Side-chain substitutions in a nanobody against a bacterial cyclophilin-like protein

The target is a bacterial protein containing a cyclophilin-like domain. Its sequence, which may cover only one domain, is: MKADMRIKSDVYSITLNNTKAAKDFAAMMPITLTLEDYAGSEKISDLPSRLDRSDSPAGTDAKKGDIAYYAPWGNIALFYGDARFAHGLVALGKIDEGSKMLSLYGNRFEATFEISE

The binding site spans strands, loops and a short helical stretch. It offers aromatic and nonpolar side chains, including Y38, I44, Y70, W73, F79 and L89, among polar and charged ones such as E36, E42, D46, R84 and H87.

The binder is a nanobody (VHH) of 124 residues, with this starting sequence: EVQLVESGGGVVQPGGSLRLSCAASGFTSSNSITFWYRQAAGIERELIAAIDDNSKGKYVDSVKGRFTISRDNSENTMYLQMNSLRAEDTGLYYCARLENALSMYVDMSDLDSWGQGTLVTVSS

Predicted complex (target, then binder):
């Protein structure tokens, strides 16, 4: 499933996986989230509701470009660095290209997610 | 090596408040994250809150809106303000730290240091 992430005038293509969690996130679109830098490796935002992770593994690692949900905090994370395996981390998909540019928007910015056709 | 000492635990009535402290001493890194965990009798230790170098607090659902994690100006002491306490909040409260953090998504076994815990009892 494809979506677009718009930050200012930049548009990034996103590929979501087929899990229930990824479908729940897609069902929120169009959605604008305020992303904040965390730990120098990811941009995060709380989601307005919990995602159904019943068909996802109990945990995963993450690589730069990955999009994940952290169930304990209830946030989405956009990785521009790698993260080690953690329980509660749920893979949603990835930013197809350009994830390294996330570090250039500053500590706090808006991103609008919209299903692409 | 960082050493952690929790304090502020005690007995409180339901609806009451407590403020826990986690004092850190020894060498600390620039990208540290402090976590609060709690353990009720017969249950595994559970994550409840975290704060990073930028004083951004994160919370699990069971404590959101009731607990606030913060740090003082010296950045050597972290606090957990617990309001609207309930019987299910009873337990041993631990602080823990991760030095040189690359992410706050970590398992307990990955944390560098732990305090010995402070007991919170909520009973009427």
């Amino acid at each position: 499933m494809k979506a677009d992430m718009r930050i200012k005038s930049d548009v990034y293509s996103i590929t979501l996986n087929n899990t229930k969690a990824a479908k729940d996130f897609a069902a929120m679109m169009p959605i604008t989230l305020t992303l904040e830098d965390y730990a120098g490796s990811e941009k995060i935002s709380d989601l307005p509701s919990r995602l159904d992770r019943s068909d996802s593994p109990a945990g995963t690692d993450a690589k730069k470009g990955d999009i994940a949900y952290y169930a304990p905090w209830g946030n989405i994370a956009l990785f521009y660095g790698d993260a080690r395996f953690a329980h509660g981390l749920v893979a949603l998909g990835k930013i197809d290209e350009g994830s390294k540019m996330l570090s250039l928007y500053g500590n706090r910015f808006e991103a609008t997610f919209e299903i692409s056709e | 090596e960082v050493q952690l000492v929790e304090s502020g635990g005690g007995v409180v009535q339901p609806g009451g408040s407590l403020r826990l402290s986690c004092a850190a001493s020894g060498f600390t890194s620039s990208n540290s994250i402090t976590f609060w965990y709690r353990q009720a009798a017969g249950i595994e230790r559970e994550l409840i809150a975290a704060i990073d170098d930028n004083s951004k607090g994160k919370y699990v659902d069971s404590v959101k809106g009731r607990f606030t994690i913060s740090r003082d100006n010296s950045e050597n002491t972290m606090y957990l303000q617990m309001n609207s306490l309930r019987a299910e909040d009873t337990g041993l409260y631990y602080c823990a730290r991760l030095e040189n953090a690359l992410s706050m998504y970590v398992d307990m076994s990955d944390l560098d240091s732990w305090g010995q815990g402070t007991l919170v009892t909520v009973s009427s």

Numbering runs sequentially along each chain and follows no antibody scheme. Each variant is built on the running best, initially the starting design, and compared with it. All structures and effects on binding are computed predictions, not measurements.

The first variant changes A to M at position 50, in CDR2, and D to G at position 107, in CDR3. The alanine rests against target W73, while the aspartate hydrogen-bonds to the side chain and backbone of target H87. The pair is predicted to be damaging and is dropped. No reliable binding pose emerges. Methionine may crowd the tryptophan, and glycine lacks a hydrogen-bonding side chain, so either could be responsible.

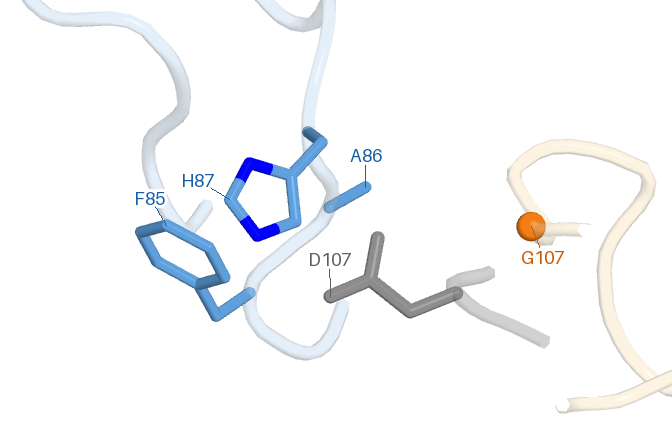
D to G at binder position 107, with the old residue gray, the new one orange, and target F85, A86 and H87 blue. These views use one predicted model apiece and draw its polar contacts as dashes; the text follows the consensus of the predictions, so the two can differ.

Next come S to T at position 103 and Y to L at position 105, both in CDR3. The serine only grazes target A39, E42 and A83. The tyrosine hydrogen-bonds to target E42 and N75 and lies against E42, Y70, W73, A77, F79 and L89. This variant is expected to reduce affinity, so the start stands. Its placement is uncertain, but leucine cannot make those hydrogen bonds, and branched threonine may disturb the loop.

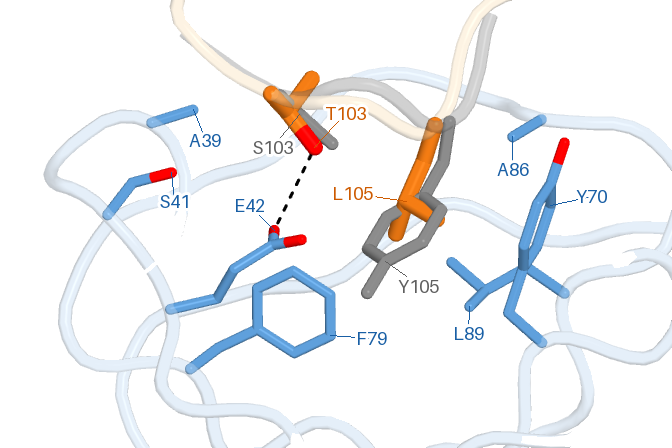
S to T at position 103 and Y to L at position 105, near target E42, Y70 and F79.

In CDR2, K to I at position 58 accompanies Y to I at position 59. The lysine forms a salt bridge with target D46 and leans on W73, while the tyrosine brushes target P72 and W73. The modelled interface deteriorates, and neither is kept. The new contacts cannot be trusted, though losing the charge pair is a plausible cost.

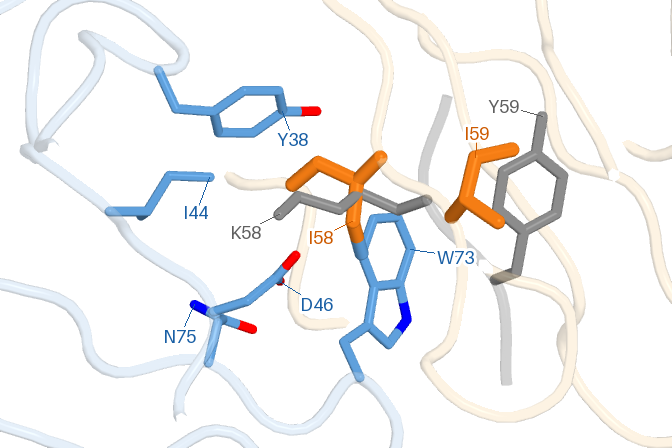
K to I at position 58 and Y to I at position 59, near target D46, W73 and N75.

Another CDR2 variant combines K to Y at position 56 with K to G at position 58. Binder K56 pairs with target E36, hydrogen-bonds to the D37 backbone and touches Y38, while binder K58 meets target D46 and W73. The substitutions are predicted to be damaging, leaving the start in place. No dependable pose results, perhaps because two positive charges facing an acidic strip are gone.

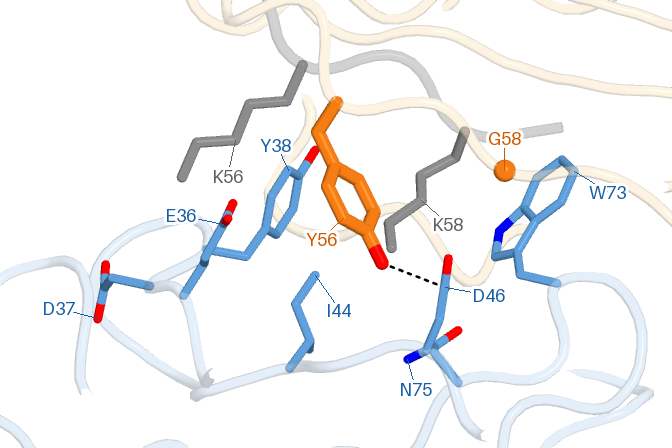
K to Y at position 56 and K to G at position 58, near target E36, D37 and D46.

A single substitution follows, Y to T at position 105, replacing the ring that reaches target E42, N75 and the nonpolar patch around Y70. The modelled interface improves, and this becomes the running best. Threonine retains a hydrogen bond to target E42 and contact with Y70 and L89. Binder S103 now also bonds to target E42, although binder K56 loses its bond to target D37. Tyrosine, long and polar at its tip, may fit awkwardly despite its extensive contacts.

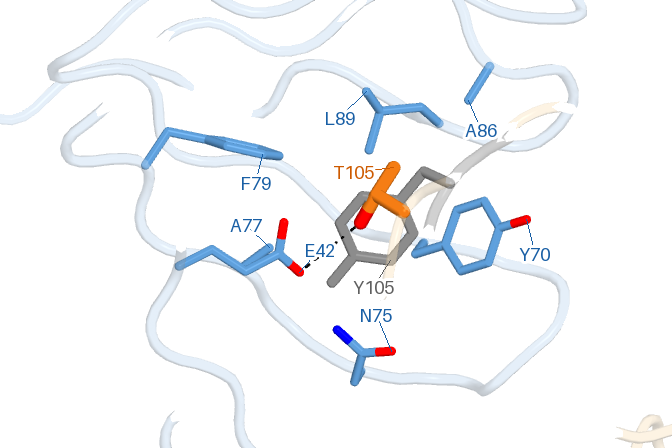
Y to T at position 105, among target E42, Y70, N75 and L89.

Beside it, V to A at position 106 trims a CDR3 residue that scarcely reaches target Y70. The substitution is predicted to be tolerated, with no clear gain, and is not adopted. Alanine remains just as peripheral, which may explain the indifference, although binder T105 loses its hydrogen bond to target E42.

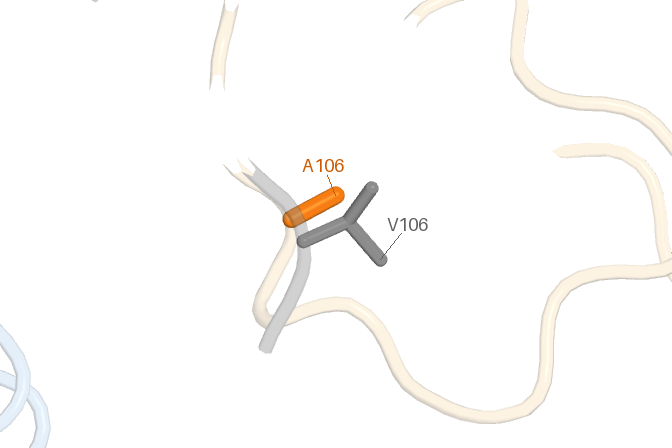
V to A at position 106, with no target residue close enough to draw.

Further along CDR3, D to S at position 110 replaces an aspartate that lies against target R84 and forms a salt bridge with it. Expected affinity is essentially unchanged, and the aspartate stays. Serine hardly meets the arginine, while binder D107 gains packing against target H87. The salt bridge may be worth little, as often happens when water competes for both charges.

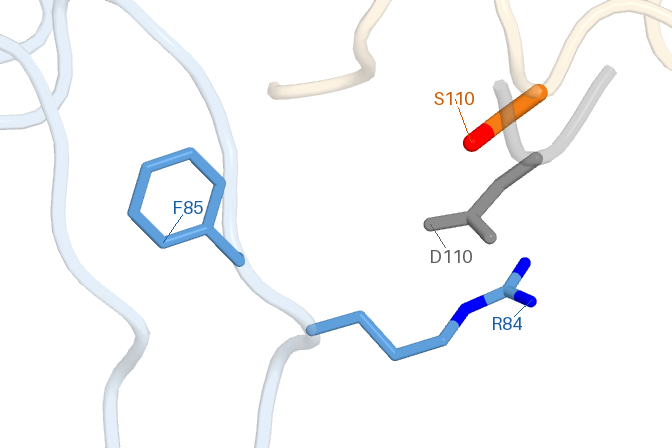
D to S at position 110, beside target R84 and F85.

The next variant joins T to Y at position 105 with V to P at position 106. The threonine bonds to target E42 and touches Y70 and L89, while the valine makes little contact. Together the substitutions are expected to reduce affinity, and both are discarded. The binding geometry is unresolved. Restoring tyrosine probably reverses an earlier gain, and proline may also constrain the loop.

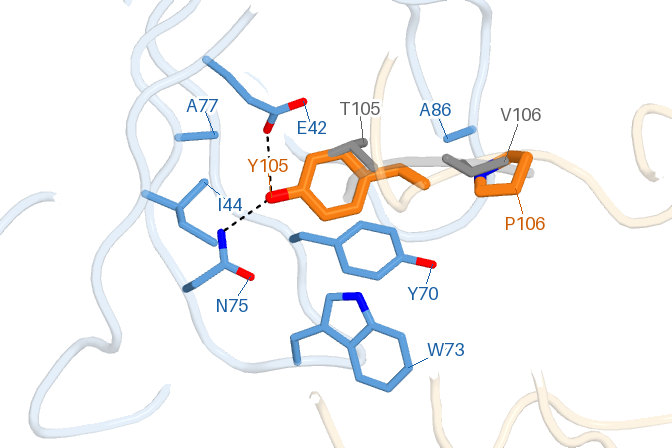
T to Y at position 105 and V to P at position 106, near target E42, Y70 and W73.

D to E at position 52, in CDR2, is then paired with V to W at position 106. The aspartate sits against target Y38, and the valine skims target Y70. The modelled interface deteriorates sharply, so the running best holds. No credible pose is found. Both replacements are larger, suggesting crowding at one position or both.

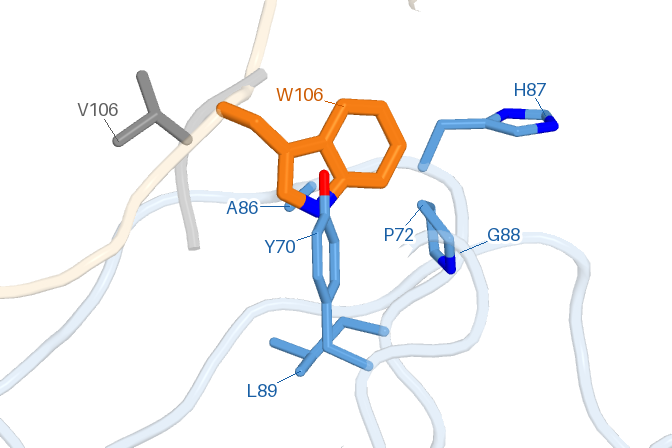
V to W at position 106, laid onto the earlier design's pose near target Y70, P72 and H87.

Now S to N at position 103 comes with T to F at position 105. Both old residues hydrogen-bond to target E42, and the threonine also meets Y70 and L89. The combination is predicted to be advantageous and becomes the running best. Asparagine bonds to and rests against target E42, which also gains a hydrogen bond from the backbone of binder M104. Phenylalanine nestles among target Y70, F79, A86 and L89. A ring without tyrosine's hydroxyl plausibly suits this nonpolar pocket while its neighbours satisfy the glutamate, but neither substitution can be credited alone.

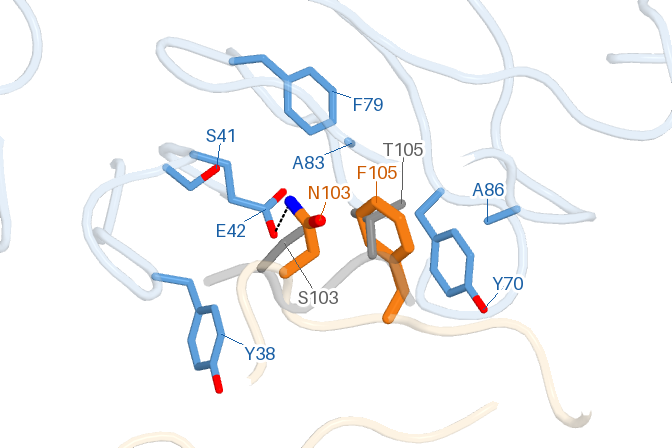
S to N at position 103 and T to F at position 105, near target E42, Y70, F79 and A86.

On its own, D to M at position 52 replaces the aspartate lying against target Y38. This is expected to reduce affinity greatly and is rejected. The binder can no longer be placed reliably. Together with the glutamate variant, this suggests little room for a longer side chain here.

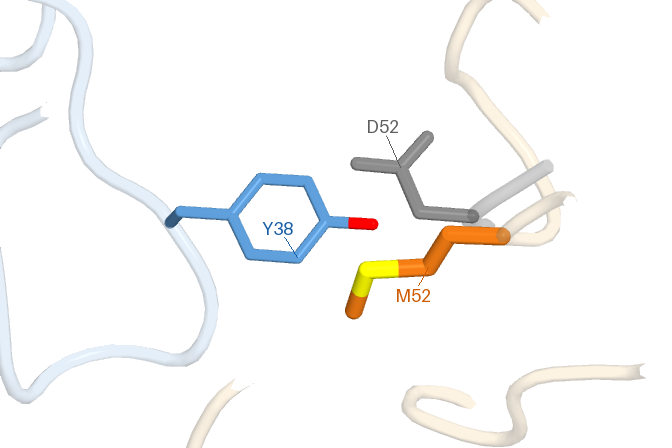
D to M at position 52, beside target Y38.

Back in CDR3, L to S at position 102 accompanies N to S at position 103. The leucine lightly touches target Y38, A39, S41 and E42, and the asparagine bonds to and lies against E42. The pair is predicted to be damaging and is set aside. The backbone of binder S102 bonds to target S41, while binder S103 keeps the bond to target E42 without the packing. Binder A101 and M104 lose contact with target Y38 and I44, respectively. Looser packing along this stretch may outweigh the extra contacts that binder F105 picks up.

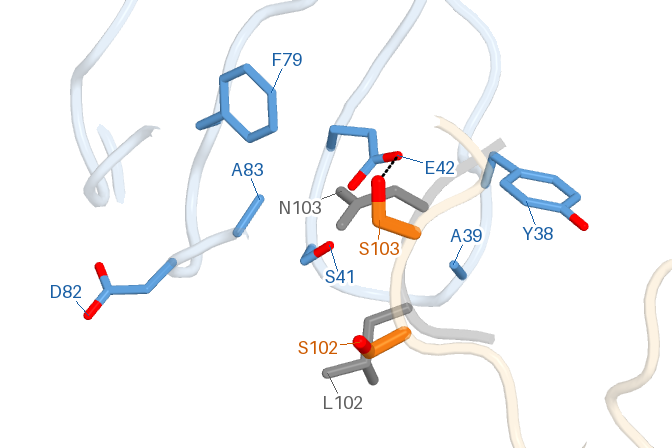
L to S at position 102 and N to S at position 103, near target Y38, S41 and E42.

V to A at position 106 returns, now beside binder F105, with the valine still only brushing target Y70. The substitution is expected to enhance affinity and joins the running best. Alanine makes the same marginal contact, so the contacts do not explain the gain. Its earlier neutrality suggests that the effect depends on the surrounding loop.

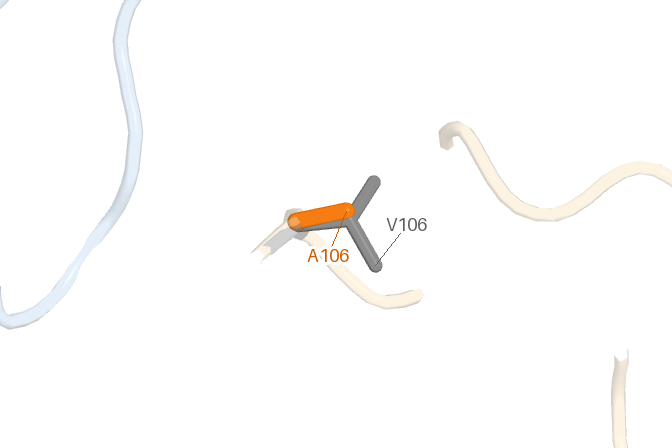
V to A at position 106, with no target residue near enough to show.

A to S at position 101 is combined with N to Y at position 103. In CDR3, the alanine touches target Y38 and the asparagine engages target E42. The variant is predicted to be severely damaging and goes no further. Without a trustworthy pose the cause is uncertain: tyrosine may be too bulky beside the glutamate, or serine too polar against the aromatic ring.

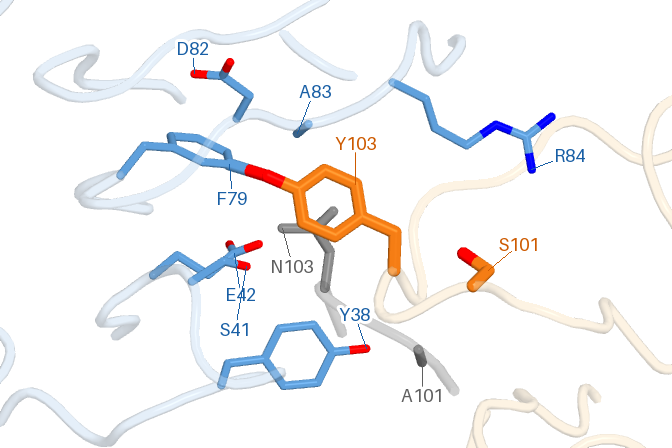
A to S at position 101 and N to Y at position 103, near target Y38, E42 and F79.

K to R at position 58 exchanges the lysine that pairs with target D46 and leans on W73. The modelled interface neither improves nor deteriorates appreciably, and lysine is retained. Arginine keeps the tryptophan contact but not the salt bridge. Binder D52 and K56 lose contacts with target Y38 and E36, respectively, while binder F105 gains one with target A83. The contacts alone do not explain why these losses cost so little.

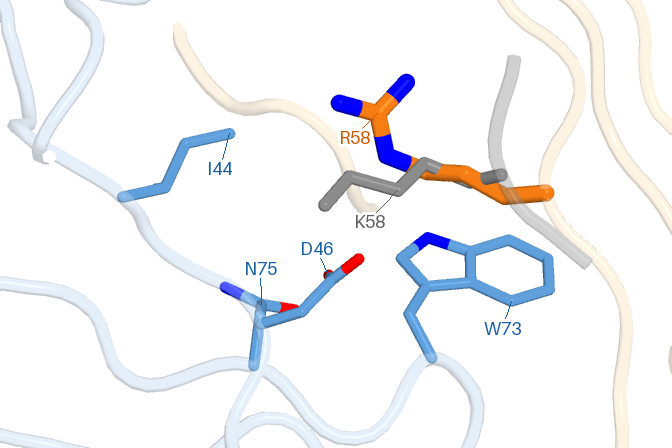
K to R at position 58, near target D46, W73 and N75.

L to W at position 102 enlarges the residue skirting target Y38, A39, S41 and E42. It is predicted to be tolerated, without clear benefit, and is not carried forward. Tryptophan rests on target A39 and bonds through its backbone to S41, while binder K58 gains a hydrogen bond to target N75. This position probably has spare room but little to offer a large ring.

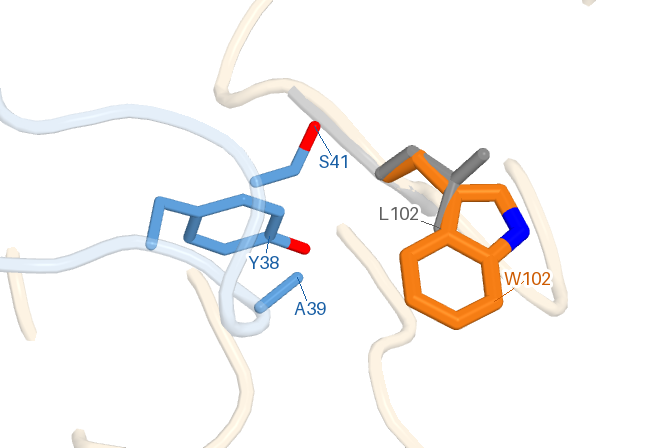
L to W at position 102, beside target Y38, A39 and S41.

Another variant combines A to V at position 50 with F to D at position 105. The alanine rests on target W73, and the phenylalanine sits among target Y70, F79, A86 and L89. The pair is expected to reduce affinity greatly and is not kept. No reliable pose remains. Burying a negative charge in a nonpolar pocket near target E42 is probably costly, and valine may also crowd the tryptophan.

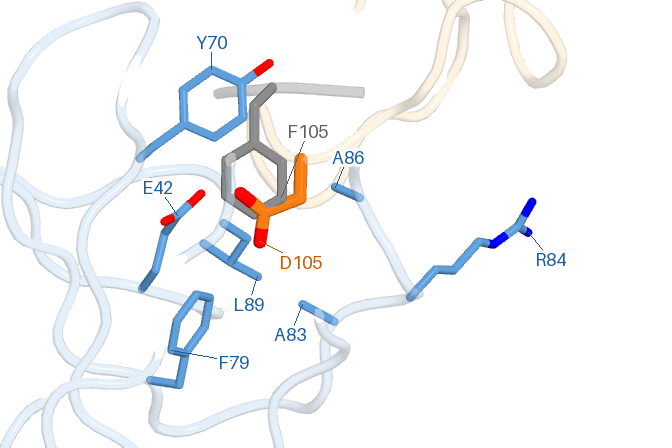
F to D at position 105, laid onto the earlier design's pose near target E42, Y70, F79 and L89.

K to R at position 56 comes with L to N at position 102. The lysine forms a salt bridge with target E36, and the leucine has only glancing contacts around target A39 and S41. The modelled interface improves, and both substitutions join the running best. Arginine preserves the salt bridge, hydrogen-bonds to the backbone of target D37 and reaches I44, whereas asparagine stays peripheral. Arginine's longer reach and additional hydrogen-bond donors offer a plausible explanation, although no variant separates the two substitutions.

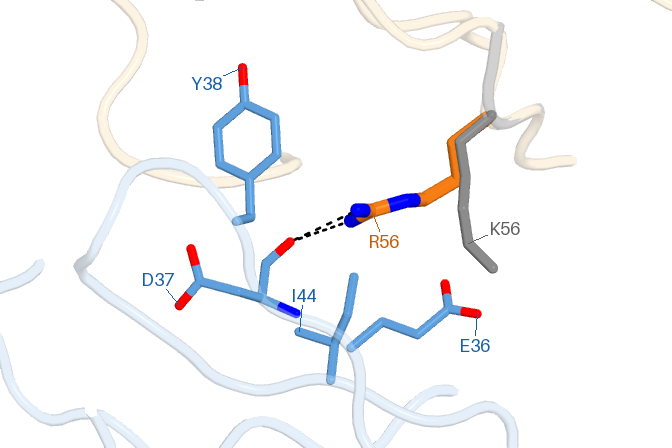
K to R at position 56, near target E36, D37, Y38 and I44.

That variant is the best overall, and its predicted interface is far better than that of the start. It carries binder R56, N102, N103, F105 and A106, and its sequence is: EVQLVESGGGVVQPGGSLRLSCAASGFTSSNSITFWYRQAAGIERELIAAIDDNSRGKYVDSVKGRFTISRDNSENTMYLQMNSLRAEDTGLYYCARLENANNMFADMSDLDSWGQGTLVTVSS

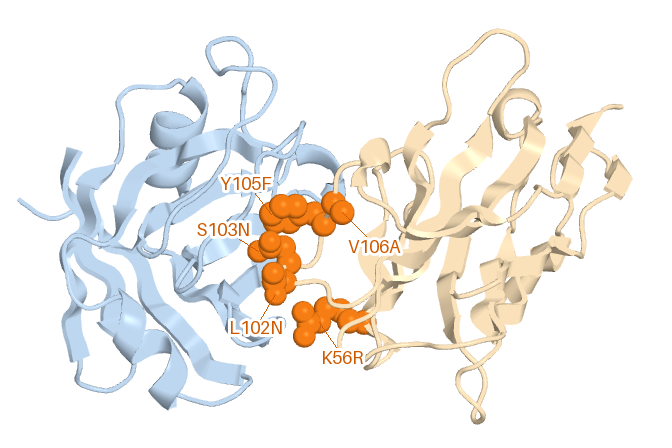
The final complex, with the target pale blue, the binder pale orange and side chains that differ from the start as orange spheres.

Against this target, the predictions favor a CDR3 that combines nonpolar packing with hydrogen bonds to target E42. Phenylalanine at binder position 105 occupies the pocket of target Y70, F79, A86 and L89, accompanied by asparagine at binder position 103 and a small alanine at 106. Binder A101 and M104 cover target Y38, and binder D107 engages target H87. In CDR2, the predictions favor positive side chains at positions 56 and 58, facing target E36 and D46, and a short aspartate at 52. Binder A50, with framework L47 and V60, lies against target W73. Binder positions 102 and 110 appear more permissive. The predictions argue against lengthening binder residue 52 and, less directly because the evidence comes from paired substitutions, against bulk at 50, 103 or 106, a negative charge at 105, and removing the positive charges from CDR2.